# Antibody recognition of a DUF4826 family protein

How can an antibody grip a surface where carboxylates lie among aromatic rings? Covering the rings sheds water favorably, but covering a charge is costly unless a polar partner replaces that water. A DUF4826 family protein from Alphaproteobacteria poses this problem to an antibody Fv.

Target: MDEDEQKFELWCDHQRQGVVDYLGRQRLAHGEVGEWPAWDVYPHAALWAVESLKRPGFVGWWAISGDDVPNDYVTCGPQRHPREALRDIGNRWLAAAVALLDGRQPEGFTLALPDALPQADLAPLLSLRGGMLLSMADDDDMWREEP

Starting Fv: VH: QVQLTESGPGLVAPSQSLSITCTVSGFSYTPQFDHWVRQPPGKGLEWLVVIGFFRRKYYNSALKSRLSISKDNSKSQVFLKMNSLQTDDTAMYYCARNDFKSYWGQGTTLTVSS VL: DIELTQSPATLSVTPGDSVSLSCRASQSADKNLHWYQQKSHESPRLLIKYTDTLESGIPSRFSGSGSGTDFTLSINSVETEDFGMYFCQQPSPGHSTFGGGTKLEIK

Predicted structure:
């Protein structure tokens, strides 16, 4: 087996378990988490399909994980596509950064951050990472299907 | 209901190439991860290859030099190609789709005979 | 290379017996192990995901347990439709490994 393929496989296994644990801490009632990321830019970020209990077999949510991003999740939008989810998460993080800079509590307490992160660093982190997600969502080359 | 159907040549001579098509019918609301698995007569299952939702392909390392996988989402088809066939490639070939559920085709038999 | 060793190779039982099928991994798989059933002339059928999660529509007499390198599929009170082959699988992204199988047959 290619060493790079082994590293990606181990990363996916660890990230998936991290998503499962995160969603459990959020107390989200969900079905399966996808066995494989629907989309990734290894090792920076990945998006995971999360099954709806109300509609078995359907994506209820998208979860984000990766070395460079905090865990979060969003409700599956009408396009049922990870590109849409990336935009939704990016926009939510930018909105949260604005709220924090205004001295307000951000809406949606689904974001998981390291406990040691100082509050003063949170808004800059969300602004930077949210902008990165939107930039990736807007890059058509990242979303072209393989020929 | 999601259904998978394999189609292939049935009988080929050694050293030739195999091309099999998996046709998927039914609507899927989830990202699709498509596999090829083979089973020699009276023997166990051997995984061959997976093609993921976007760009990811992984191959059984012992067979990687002889395998290729591709798909055409507009036709809901997944394609397997295997080169340099030998008699021990004789098997039932299955396509399978994993999402939140597991779907398998009925398989198509390949016989490699000189 | 991860290898899955299933034992016994064949298990002969009478309907109504309870049985356990073993799968041992050469390296830790944590809980990432699936079980399939394959009846004669049929495609494989997923029974259990992630060691112990029963698939929808699978009878409750099937159960799974284990972790790390040692895994067990249990069938409580075998029924006549349960005879056939059983395979364990480690379904890691990028590769997938099946065990050699256990044949469950009528005594």
């Amino acid at each position: 087996m290619d060493e790079d393929e082994q590293k990606f496989e181990l990363w996916c296994d660890h990230q998936r378990q991290g998503v499962v644990d995160y969603l459990g801490r959020q107390r989200l009632a969900h079905g399966e988490v996808g066995e494989w990321p629907a989309w990734d830019v290894y090792p920076h970020a990945a998006l995971w399909a999360v099954e709806s209990l109300k509609r078995p077999g359907f994506v209820g949510w998208w979860a984000i994980s990766g070395d460079d991003v905090p865990n979060d999740y969003v409700t599956c939008g009408p396009q049922r596509h990870p590109r849409e989810a990336l935009r939704d998460i990016g926009n939510r993080w930018l909105a949260a950064a604005v709220a924090l800079l205004d001295g307000r509590q951000p809406e949606g307490f689904t974001l998981a951050l390291p406990d040691a992160l100082p509050q003063a660093d949170l808004a800059p982190l969300l602004s930077l990472r949210g902008g990165m997600l939107l930039s990736m969502a807007d890059d058509d080359d990242m979303w072209r299907e393989e020929p | 209901q999601v259904q998978l159907t394999e189609s292939g040549p049935g009988l080929v001579a050694p050293s030739q190439s195999l091309s099999i098509t998996c046709t998927v019918s039914g609507f899927s609301y989830t990202p699709q991860f498509d596999h090829w698995v083979r089973q020699p007569p009276g023997k166990g299952l051997e995984w061959l290859v997976v093609i993921g939702f976007f760009r990811r392909k992984y191959y059984n390392s012992a067979l990687k030099s002889r395998l290729s996988i591709s798909k055409d989402n507009s036709k809901s088809q997944v394609f397997l190609k295997m080169n340099s066939l030998q008699t021990d490639d004789t098997a039932m070939y299955y396509c399978a789709r994993n999402d939140f559920k597991s779907y398998w085709g009925q398989g198509t038999t390949l016989t490699v005979s000189s | 290379d991860i290898e899955l060793t299933q034992s016994p190779a064949t298990l002969s039982v009478t309907p109504g017996d309870s049985v356990s099928l073993s799968c041992r991994a050469s390296q830790s798989a944590d809980k990432n192990l699936h079980w399939y059933q394959q009846k004669s002339h049929e495609s494989p059928r997923l029974l259990i995901k992630y060691t112990d999660t029963l698939e929808s529509g699978i009878p409750s007499r099937f159960s799974g347990s284990g972790s790390g390198t040692d895994f067990t599929l249990s069938i409580n009170s075998v029924e006549t439709e349960d005879f056939g082959m059983y395979f364990c699988q480690q379904p890691s992204p990028g590769h997938s490994t099946f065990g050699g199988g256990t044949k469950l047959e009528i005594k």

All structures, and all verdicts on binding, come from computation rather than measurement. Each mutant is made from, and compared with, the incumbent, the best design so far. Numbering is sequential along each chain; H1–H3 and L1–L3 denote the heavy-chain and light-chain binding loops.

## 1. Loops H1 and L3

Heavy-chain Phe33Tyr with light-chain Pro93Leu and Gly94Ser is predicted to boost binding. Tyr33 still rests against target Trp36 and adds a hydrogen bond to the target's Pro37 backbone. Leu93 also covers Trp36, while its backbone and Ser94 hydrogen-bond to target Glu9. Adding polar partners while keeping the packing plausibly explains the joint gain. This mutant becomes the incumbent.

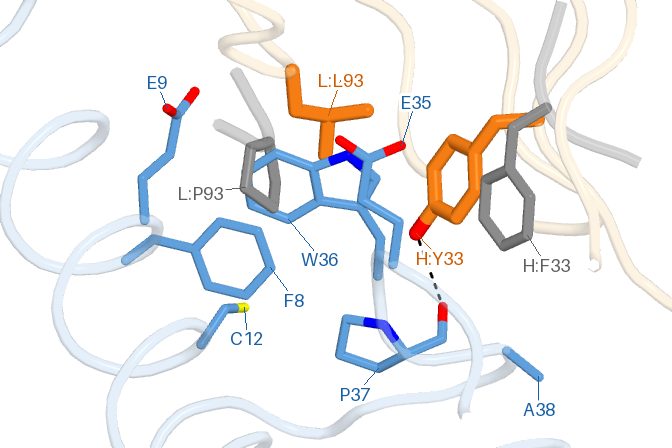
Light-chain Pro93Leu and heavy-chain Phe33Tyr near target Glu9, Trp36 and Pro37, with old side chains gray, new ones orange and target residues blue. In every panel, a dashed line is a polar contact in that particular model; some don't hold up in repeat predictions, and the text doesn't count them.

## 2. Loops H2 and H3

With heavy-chain Phe54Arg and Phe100Ile, predicted binding is essentially unchanged. Arg54 trades packing on target Trp39, His81, Pro82 and Trp143 for contact with Met142, including a hydrogen bond to its backbone. Ile100 keeps part of the phenylalanine's site, including target Ala49 and Glu51. Neither ring appears indispensable, but the incumbent stays.

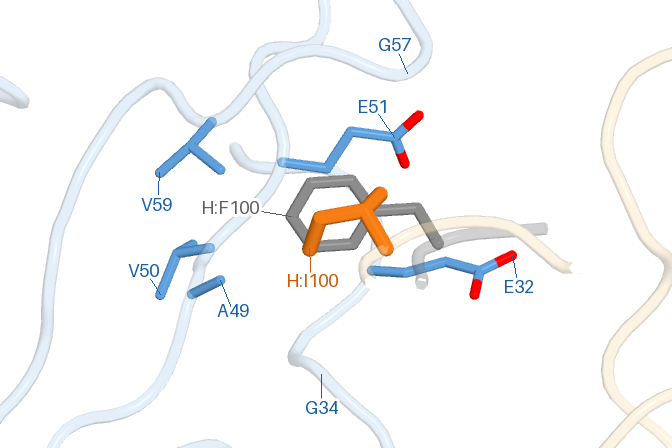
Heavy-chain Phe100Ile beside target Ala49, Val50, Glu51 and Gly57.

## 3. Loops H3, L2 and L3

Combining heavy-chain Phe100Leu with light-chain Tyr50Ala and Leu93Gly gives a far poorer predicted binder. Leu100 reaches fewer target residues, Ala50 loses the tyrosine's contact with target Arg16, and Gly93 leaves target Trp36 while keeping its backbone bond to Glu9. Shrinking three side chains together probably sacrifices too much packing.

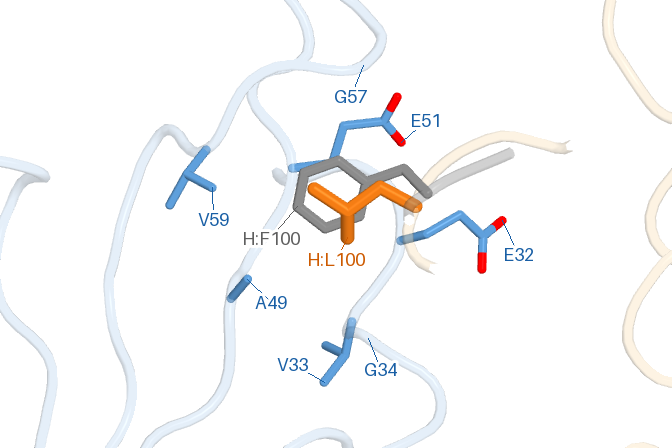
Heavy-chain Phe100Leu among target Glu32, Ala49, Glu51 and Val59.

## 4. Loops H2 and L3

Heavy-chain Arg56Lys and Tyr58Glu with light-chain Leu93Ala sharply reduce predicted affinity. Although still positive, Lys56 keeps neither the salt bridge to target Asp40 nor the packing on Phe8. Glu58 brings a like charge close to target Glu5, and Ala93 touches target Phe8 and Trp36 but loses the bond to Glu9. Poorer electrostatics are a likely cause.

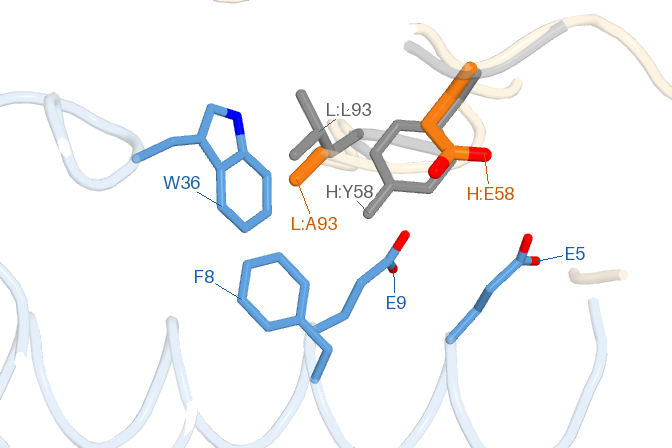
Light-chain Leu93Ala and heavy-chain Tyr58Glu near target Glu5, Phe8, Glu9 and Trp36.

## 5. Loops H3 and L3

Predicted binding falls steeply with heavy-chain Asn98Ser and Phe100His plus light-chain Leu93Tyr. Position 98 has little contact to lose, and Tyr93 extends its packing to target Phe8. His100, however, retains only target Glu32, abandoning Ala49, Phe58 and Val59 among others. A polar ring may suit this largely nonpolar patch badly.

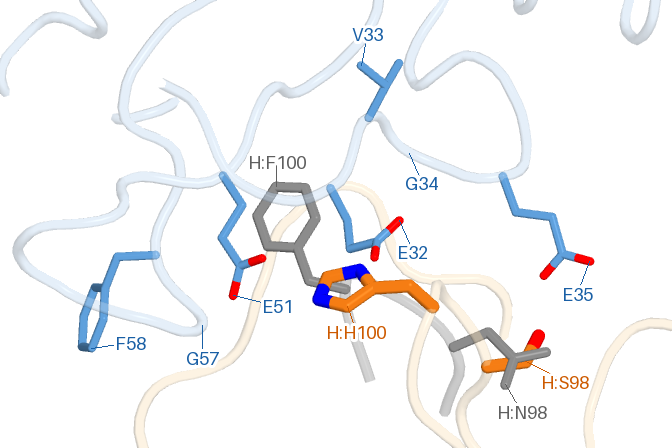
Heavy-chain Phe100His and Asn98Ser near target Glu32, Glu35 and Phe58.

## 6. Loops H1 and H2

Heavy-chain Tyr33Val and Tyr58Phe leave predicted affinity about level. Val33 still meets target Trp36 but cannot hydrogen-bond to the Pro37 backbone, while Phe58 adds target Phe8 to its contact with Glu5. Extra packing may offset the lost bond. The incumbent is retained.

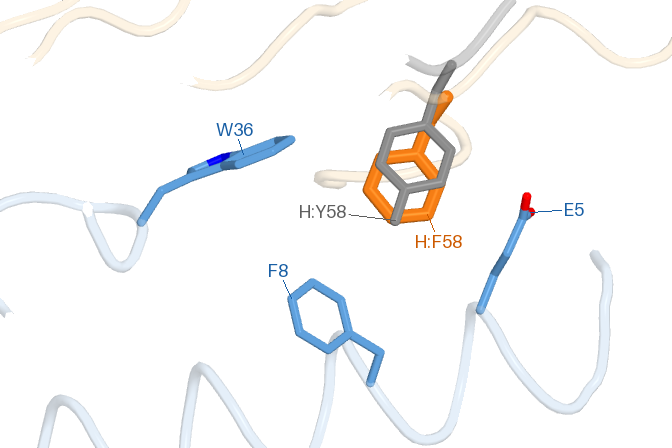
Heavy-chain Tyr58Phe beside target Glu5, Phe8 and Trp36.

## 7. Loops H2 and L3

Heavy-chain Phe54Trp with light-chain Ser92Asn and His95Val is predicted to diminish binding. Trp54 shifts from target His81 and Pro82 toward Arg144 and Glu145. Asn92 loses the serine's hydrogen bond to target Glu9, and Val95 gives up both packing on target Met1 and a bond to Glu5. Leaving these carboxylates with fewer partners may be the cost.

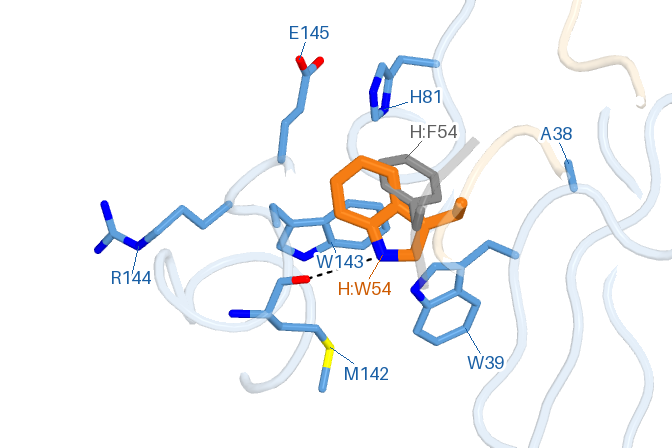
Heavy-chain Phe54Trp near target Trp39, Trp143, Arg144 and Glu145.

## 8. Loops H3 and L3

The pairing of heavy-chain Phe100Tyr and light-chain Ser92His is a much poorer predicted binder. His92 preserves the hydrogen bond to target Glu9, whereas Tyr100 loses target Ala49, Val50, Phe58 and Val59. As with histidine at 100, a polar group seems to disfavor seating on this patch.

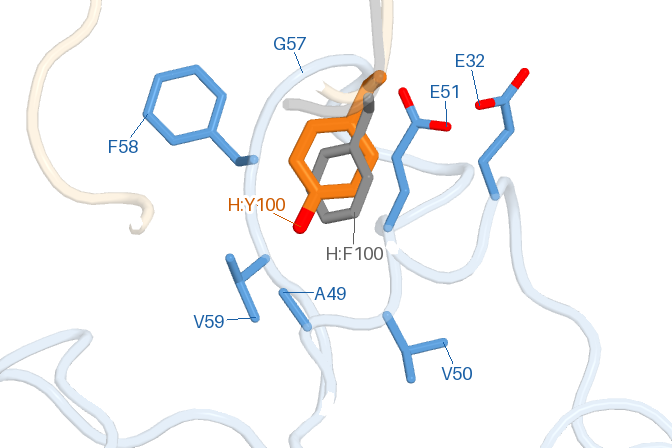
Heavy-chain Phe100Tyr with target Glu32, Ala49, Glu51 and Val59.

## 9. Loops H2, H3 and L2

Heavy-chain Phe54Trp and Phe100Trp with light-chain Tyr50Trp make little difference to predicted binding. Trp100 reproduces all the phenylalanine's contacts, so bulk alone is unlikely to explain the tyrosine result. Trp54 keeps target Trp39 and Trp143, and Trp50 moves from target Arg16 to Glu35. The incumbent stands.

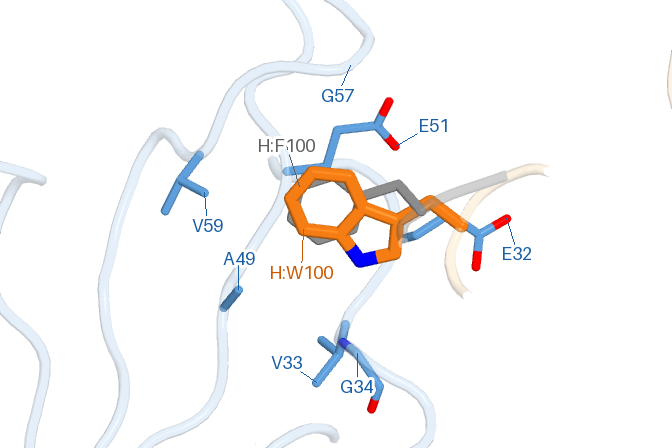
Heavy-chain Phe100Trp among target Glu32, Ala49, Glu51 and Val59.

## 10. Loops L1 and L3

Predicted affinity decreases with light-chain Asn32His and Leu93Ala. His32 maintains the hydrogen bond to target Asp13, and Ala93 still contacts target Glu9 and Trp36. These contacts do not explain the decline, though alanine presumably covers Trp36 less fully.

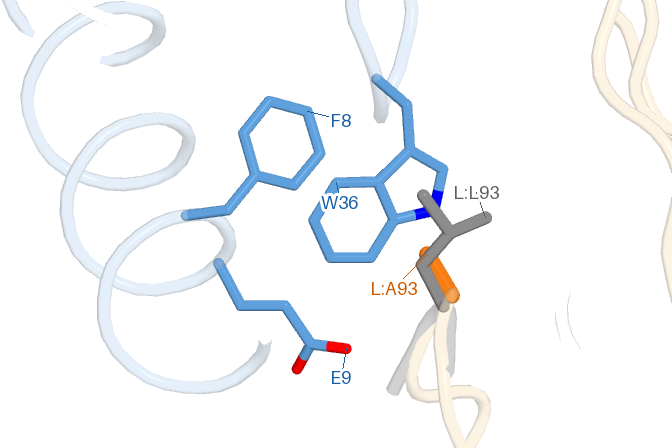
Light-chain Leu93Ala beside target Phe8, Glu9 and Trp36.

## 11. Loops H1, H2 and H3

Heavy-chain Ser28Val, Arg55Asn and Phe100Leu leave predicted binding much as it was. Val28 gains packing on target Phe58 and Arg80, while Asn55 exchanges a bond to the target's Asp141 backbone for contact with Glu146. Leu100 holds target Ala49 and Val59, and heavy-chain Lys101 now pairs with target Glu51. Gains and losses apparently balance, and the incumbent remains.

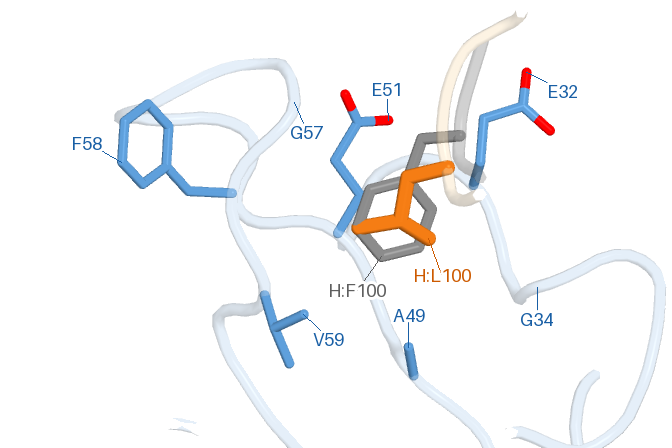
Heavy-chain Phe100Leu near target Glu32, Ala49, Glu51 and Val59.

## 12. Loops H2 and L3

With heavy-chain Phe53Trp and Tyr58Arg and light-chain Pro91Leu, predicted binding is reduced. Trp53 moves from target His81 to Pro82, Arg58 forms a salt bridge with target Glu5, and Leu91 settles against target Trp36. Light-chain Tyr50 swaps target Arg16 for Glu35. These reasonable-looking contacts leave the loss unexplained.

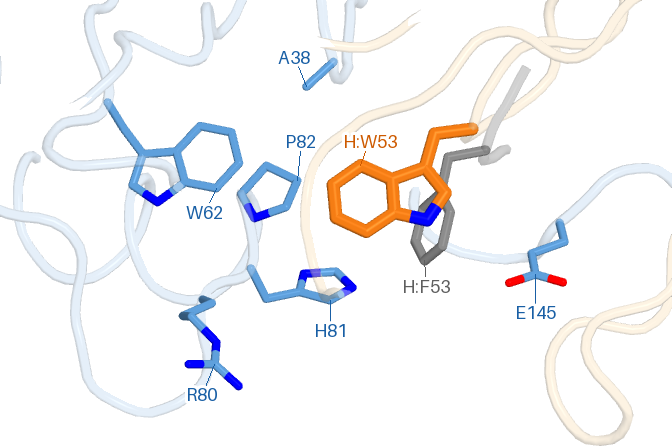
Heavy-chain Phe53Trp near target Arg80, His81 and Pro82.

## 13. Loop H3

Heavy-chain Asp99Asn and Phe100Leu yield a better predicted binder. Asp99 makes no lasting contact, but Asn99 lies against target Gly34 and hydrogen-bonds to the backbone of Glu35 and Trp36. Heavy-chain Lys101 and light-chain Lys49 gain salt bridges to target Glu51 and Glu35, respectively. Since Leu100 also appears in mutants that bring no gain, removing a negative charge beside this acidic loop is the likelier cause, though it is not tested alone. Both edits enter the incumbent.

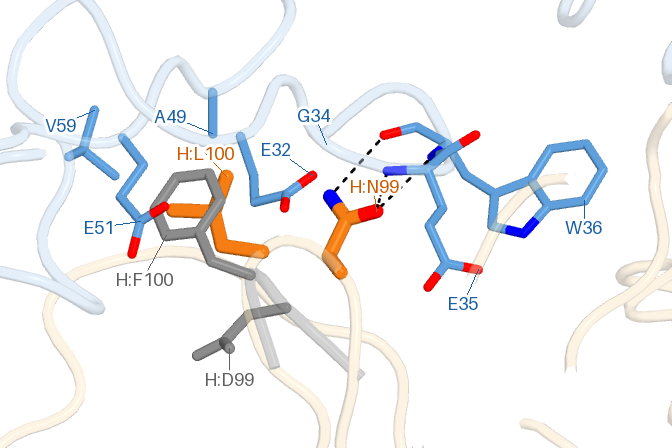
Heavy-chain Phe100Leu and Asp99Asn near target Gly34, Glu35, Trp36 and Glu51.

## 14. Loop H1

Predicted affinity increases with heavy-chain Tyr29Asp, Thr30Gly and Pro31Asn. Where tyrosine simply leans on target Arg80, Asp29 forms a salt bridge with it and hydrogen-bonds to the Val59 backbone. Gly30 relinquishes target Val59, while Asn31 keeps Trp62 and exchanges Pro82 for Ala49 and Val59. Charge pairing, perhaps helped by a more flexible loop, may account for the gain. All three edits are kept.

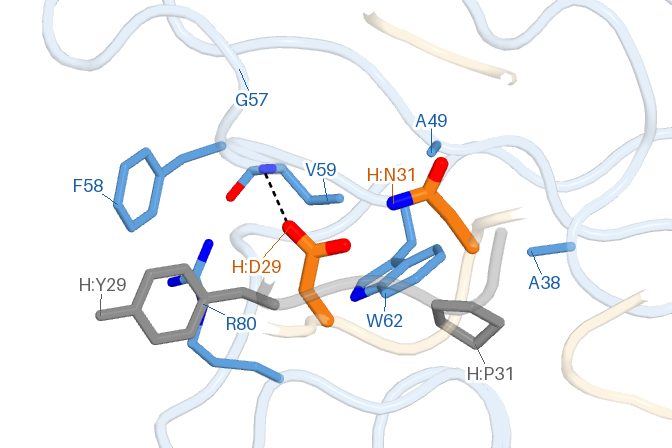
Heavy-chain Tyr29Asp and Pro31Asn near target Ala49, Val59, Trp62 and Arg80.

## What the target asks of a binder

The best design accumulates the edits of mutants 1, 13 and 14. It is a far better predicted binder than the starting Fv, with a confidently modelled interface.

Final Fv: VH: QVQLTESGPGLVAPSQSLSITCTVSGFSDGNQYDHWVRQPPGKGLEWLVVIGFFRRKYYNSALKSRLSISKDNSKSQVFLKMNSLQTDDTAMYYCARNNLKSYWGQGTTLTVSS VL: DIELTQSPATLSVTPGDSVSLSCRASQSADKNLHWYQQKSHESPRLLIKYTDTLESGIPSRFSGSGSGTDFTLSINSVETEDFGMYFCQQPSLSHSTFGGGTKLEIK

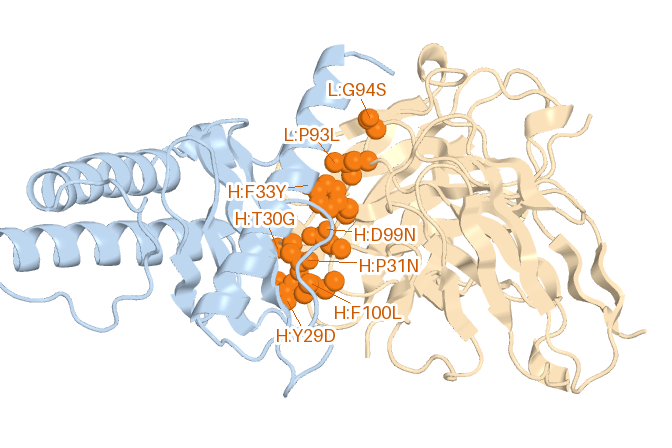
The final complex, with the target pale blue, the binder pale orange and side chains that differ from the start shown as orange spheres.

The predictions, all drawn from combined edits, favor hydrophobic cover with locally matched polar groups. Heavy-chain 100 suits Leu, Phe, Ile or Trp against the patch around target Ala49. Target Trp36 is well served by heavy-chain Tyr33 and light-chain Leu93; every mutant replacing that leucine fares worse. Heavy-chain 54 is more permissive.

The favored polar partners are light-chain Ser92 and Ser94 for target Glu9, heavy-chain Arg56 for target Asp40, neutral heavy-chain Asn99 for the backbone of target Glu35 and Trp36, and heavy-chain Asp29 for target Arg80. The predictions argue against His or Tyr at heavy-chain 100, acids at heavy-chain 58 or 99, and stripping hydrogen bonds from the target's first helix.